# Designing a nanobody against a RelE family toxin

The target is a bacterial toxin of the RelE family.

Target sequence: MRIKWLRQALLDLDEVESYIARDNPVAAIGVVTKIVKMVSVLEKQPGLGRPGRVPGSKELVIPDTPFIVPYRVKDGLVQVLRVYHTSRRWPDNI

Starting nanobody, numbered sequentially like the target: EVQLVESGGGVVQPGGSLRLSCVASRITYKLQMVAWYRQTPGNQRDWLATILRSGISVYADSVKGRFTVSRDNAKNTVYLQMNSLRPEDTALYYCRDEERDYWGQGTLVTVSS

Backbone model:
């Protein structure tokens, strides 16, 4: 199943990198690379994530990081919706 | 007003290579997160690749392994290296600054024998 990164998810990913890079540029690249690699697994395993807070969505937990990746399967695609830090205040509907 | 400008398109034989460039129309505008798209007549623009400010990149499956996006921040330029070109890669190629939603006019790539 093909993966489509929605624009907001790519913007989130860029923001994650910038945030970490203020203190540790090498770690920022490592974390973003790990997120991208873990998302690529959804191509063959679209059901890997846990149920999301929004009905019809799933969440991919990124190991050894505070990040999760909300996504959904729609129109035969894995749509990557966002990249969230778990310590940020989470909206009730996402 | 900022526009993006693509260059490097042309006619190439199957199996050939091209490198596209993307710059901003104003020298003071630093490119942020930049994506490449392509469009064939009668179709929507297809996303190909995105490069983050850091140089980390994400690719569509259709071009993974053949296309490489890169950037030179000193020149404020983003590149698309296209290798192993096929006739189905014939399209109008656009770059887009995803943060500000600025587009280029496109550069034509034709792959034919």

All structures and binding effects described here are computed, and none has been measured.

## CDR1, CDR2 and the target's helical face

The first design makes three replacements in the binder: M33W, L52Y and S54N. In the parent sequence, the best so far, M33 rests on the target's L10 and L11, L52 touches L13 and D14, and S54 hydrogen-bonds to E17. Predicted affinity falls sharply, and the variant has no reliable placement. The two rings may crowd the interface.

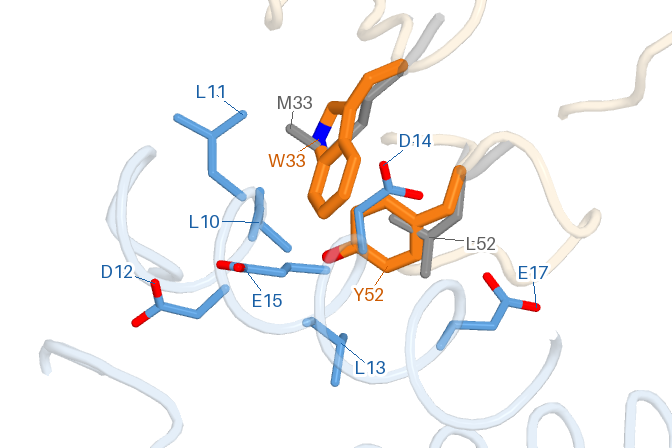
M33W and L52Y laid onto the parent's pose near L10, L11, L13 and D14, with old side chains gray, new ones orange and target residues blue. In every panel, a dashed line is a polar contact in that particular model; some don't hold up in repeat predictions, and the text doesn't count them.

Next comes S54N alone, replacing the serine that bonds to the target's E17. It gives a lower predicted affinity. The binder's position is again uncertain, so there are no new contacts to explain the loss.

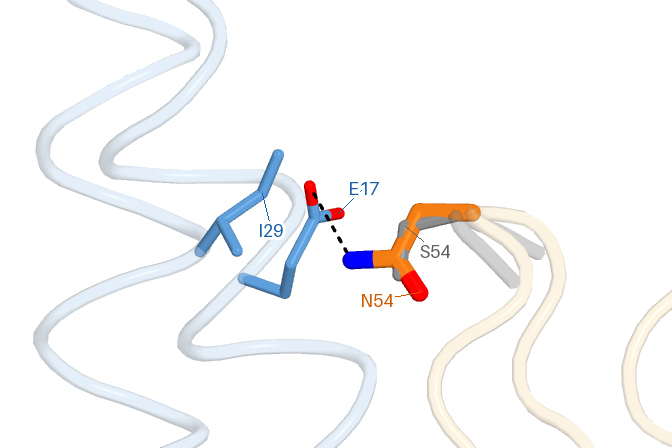
S54N beside the target's E17 and I29.

## CDR3 and the target's R7

E98R reverses the charge of a binder residue that holds the target's R7 through a salt bridge and a backbone hydrogen bond. Modelled binding deteriorates severely, and no dependable pose emerges. The likely cause is repulsion, especially with the binder's R96 already close to R7.

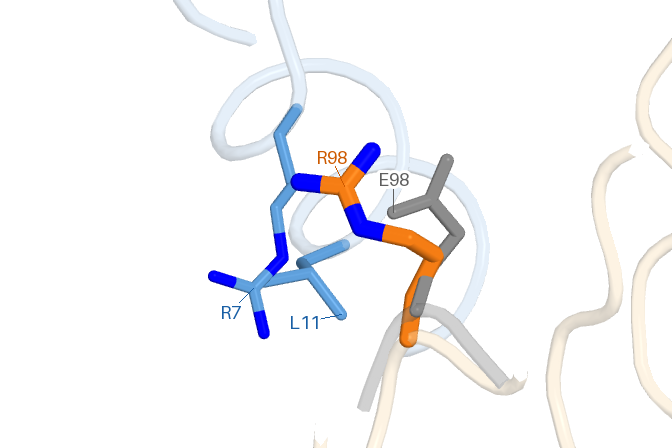
E98R laid onto the parent's pose near the target's R7 and L11.

## Hydrophobic contacts around CDR2

V58I adds a carbon to a binder side chain that meets the target's W5 and V36. This form is predicted to grip about as tightly as the parent. Isoleucine reaches the same partners, apparently adding little, and valine stays.

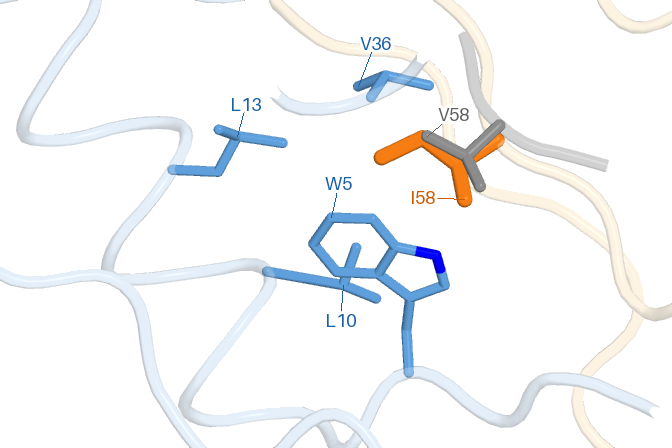
V58I with the target's W5, L10, L13 and V36.

The next design combines T50S, S54G and V58W, at binder positions that touch the target's L10, E17 and the W5/V36 patch, respectively. Predicted affinity falls, leaving the pose uncertain. Tryptophan may be too large where isoleucine fits, though either smaller side chain could also contribute.

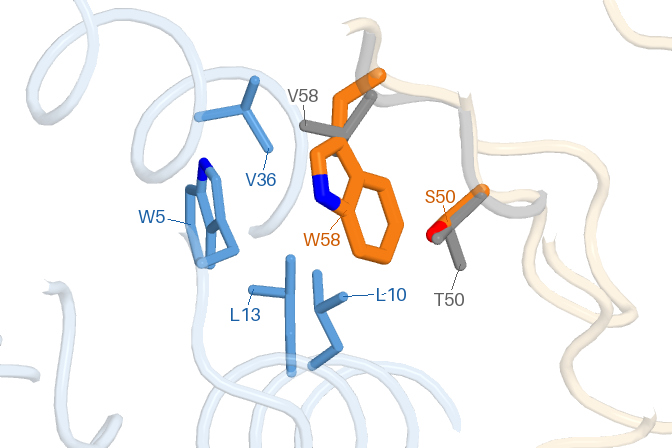
V58W and T50S laid onto the parent's pose near the target's W5, L10, L13 and V36.

M33V, L52H and S54H change the binder's contacts with the target's L10 and L11, L13 and D14, and E17. Together they badly compromise the computed affinity, with no trustworthy placement. Valine may not reach far enough, and histidine may be too polar beside L13, but the effects cannot be separated.

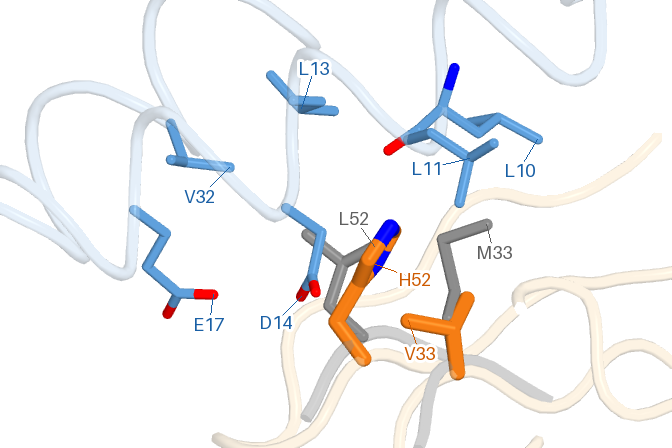
L52H and M33V laid onto the parent's pose near the target's L10, L11, L13 and D14.

I56F puts a ring where the binder's isoleucine touches the target's I29 and V32. Predicted binding improves greatly. Phenylalanine lies across V32, T33 and V36, and its broad face probably covers this mostly nonpolar stretch of helix better. I56F joins the parent sequence.

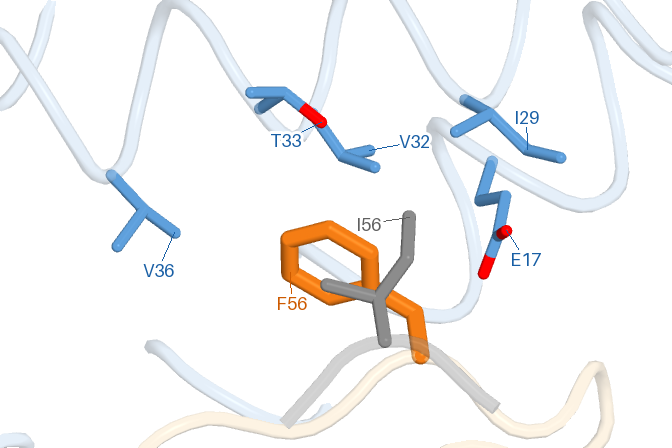
I56F among the target's I29, V32, T33 and V36.

## Around the target's L11, D14 and E15

Next are M33L, S54T and E99R. In the parent, M33 touches the target's L10, L11 and D14, S54 bonds to E17, and E99 makes a backbone hydrogen bond to R7. This form is expected to grip more tightly, and all three replacements are carried forward.

L33 keeps methionine's partners, while T54 moves to the target's I29 and V32. R99 forms salt bridges with D14 and E15 and hydrogen-bonds to the backbone of L11. The pose also shifts: the binder's R53 pairs with E17, D61 pairs with R2 and F56 reaches W5, while W47 leaves W5 and L10. A positive charge beside acidic residues is a plausible source of the gain, although the credit belongs to the set.

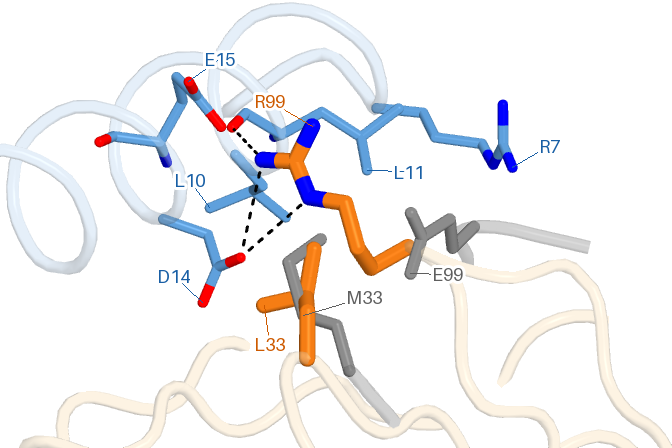
M33L and E99R with the target's R7, L10, L11, D14 and E15.

L33Y and E98D alter the binder's leucine over the target's L10, L11 and D14 and its glutamate paired with R7. Predicted affinity drops steeply. Tyrosine keeps leucine's neighbors, but D98 makes only a backbone hydrogen bond to R7. Aspartate may be too short for the salt bridge, and the ring may fit poorly too.

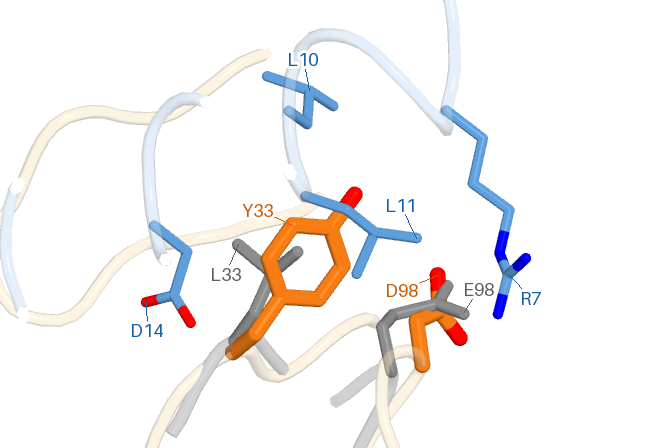
L33Y and E98D near the target's R7, L10, L11 and D14.

L52I, T54Y and R99T follow. The parent's L52 touches the target's L13, T54 touches I29 and V32, and R99 bridges D14 and E15. The combination compromises modelled affinity. I52 retains L13 and adds D14, and Y54 turns to E17, which loses its salt bridge to the binder's R53. T99 only grazes L11 and D14, so lost charge pairing is a likely cost.

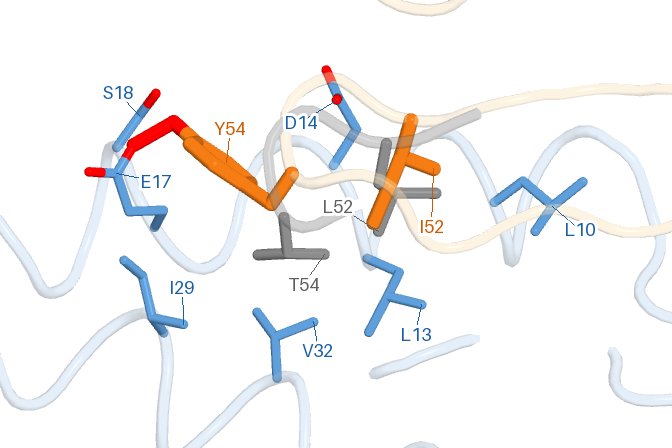
T54Y and L52I near the target's L13, D14, E17, I29 and V32.

## The binder's contacts with L10 and L13

T50V swaps a hydroxyl for a methyl group on a binder residue lying against the target's L10. Predicted binding deteriorates. Valine still touches L10, but the pose shifts, separating the binder's R53 from E17, T54 from V32 and F56 from W5, while W47 and L52 gain contacts. Threonine may help set the binder's orientation.

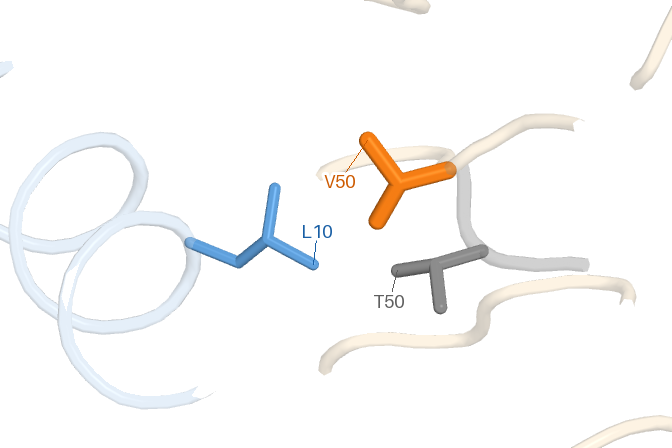
T50V against the target's L10.

Then come Q32L, L33F and L52M. The binder's Q32 brushes the target's D14, L33 covers L10, L11 and D14, and L52 meets L13. This form is predicted to grip far less tightly. L32 finds no steady partner, F33 loses D14, and M52 touches L13 and D14. Every design so far with a ring at 33 has fared badly, suggesting limited room, though none tests it alone.

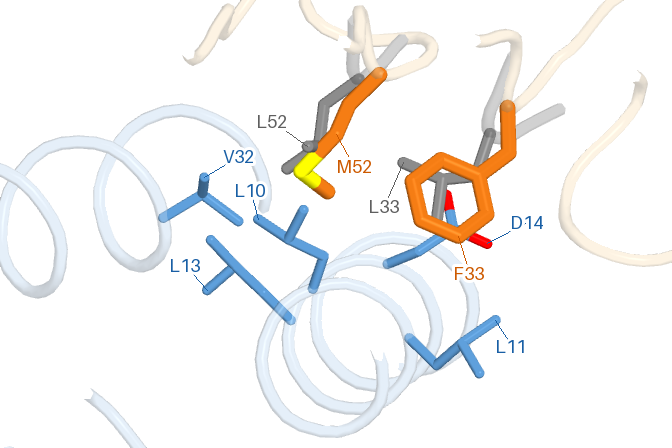
L33F and L52M with the target's L10, L11, L13 and D14.

## The acidic patch and its neighbors

R96Y and R99K replace two binder arginines, the first close to the target's like-charged R7 and the second engaging L11, D14 and E15. Computed affinity falls. Y96 makes only glancing contact with R7, while K99 keeps the salt bridges but loses L11. Charge alone may not be enough at 99, although the tyrosine could also be responsible.

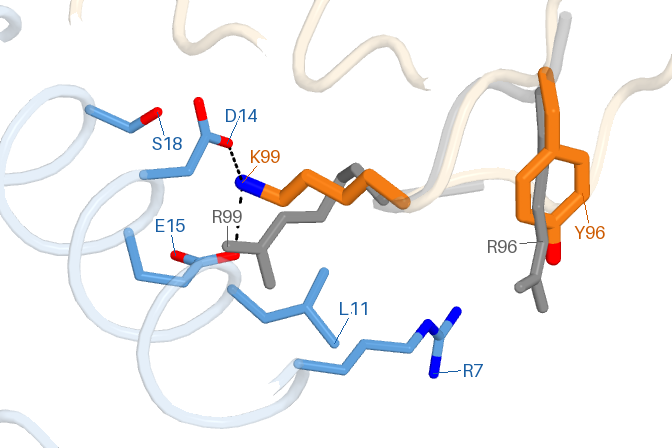
R99K and R96Y near the target's R7, L11, D14 and E15.

The next design carries L33I, R53Y and T54N. The parent's L33 touches the target's L10, L11 and D14, R53 bonds to D14, E17 and S18, and T54 meets I29 and V32. Predicted affinity is roughly conserved, and the parent stays. I33 keeps the same contacts, Y53 leans on E17, N54 makes only faint contacts, and the binder's Q32 gains a hydrogen bond to S18. The salt bridges of R53 seem dispensable in this combination.

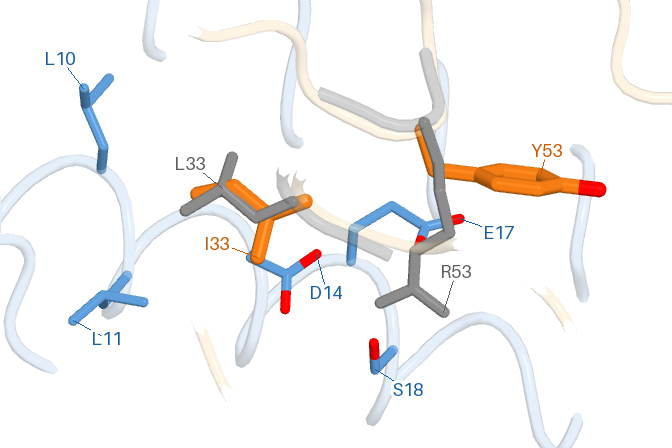
L33I and R53Y with the target's L10, L11, D14, E17 and S18.

L33F and R99W put rings at two binder positions that both touch the target's L11 and D14. Modelled binding deteriorates sharply, and the complex has no reliable arrangement. Tryptophan cannot form salt bridges with D14 and E15, and the rings may also compete for space.

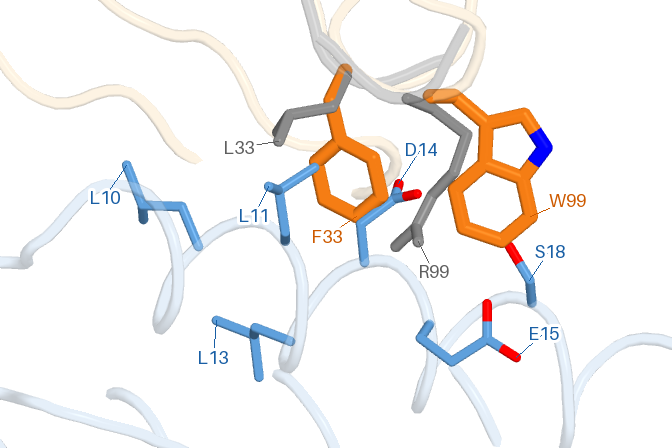
R99W and L33F laid onto the parent's pose near the target's L10, L11, D14 and E15.

Q32R and T54G replace the binder's glutamine at the edge of the target's D14 and its threonine against I29 and V32. This form is predicted to grip more tightly, and both replacements are kept. R32 forms salt bridges with D14 and E15. R53 gives up its salt bridges and its bond to S18, and both it and G54 make backbone hydrogen bonds to E17. Arginine plausibly suits the acidic patch while glycine lets the loop settle against E17, but neither is tested alone.

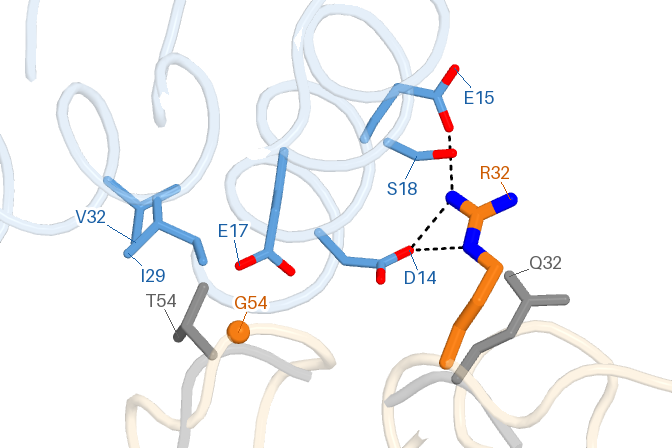
Q32R and T54G near the target's D14, E15, E17, I29 and V32.

## The whole interface

That last design is the best overall, with a confidently modelled interface and far stronger predicted binding than the start. It carries Q32R, M33L, S54G, I56F and E99R.

Final sequence: EVQLVESGGGVVQPGGSLRLSCVASRITYKLRLVAWYRQTPGNQRDWLATILRGGFSVYADSVKGRFTVSRDNAKNTVYLQMNSLRPEDTALYYCRDERRDYWGQGTLVTVSS

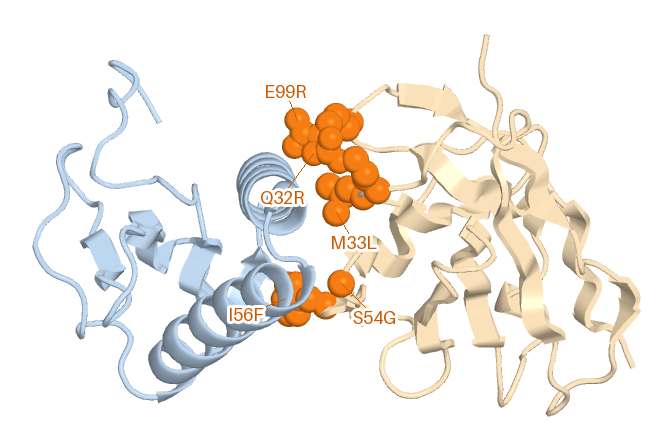
The final complex, with the target pale blue, the binder pale orange and side chains that differ from the start as orange spheres.

The predictions favor a hydrophobic center bordered by matched charges. At binder position 56 they favor phenylalanine, which ends up against the target's W5, L13 and V36, with valine or isoleucine beside it at 58. Leucine or isoleucine suits 33, over the target's L10 and L11, while threonine at 50 and leucine at 52 cover L10 and L13.

Around that center, they favor arginines at 32 and 99 facing the target's D14 and E15, and glutamate at 98 facing R7. The binder's D61 pairs with R2, and glycine at 54 accompanies backbone bonding to E17.

The clearest changes to avoid are a positive charge at 98 and valine at 50, each unfavorable by itself. Asparagine at 54 is also unfavorable alone in the starting sequence, though tolerated in a later combination. Rings at 33, aspartate at 98 and replacements of R99 appear only alongside other changes, but every such design is predicted to bind more weakly.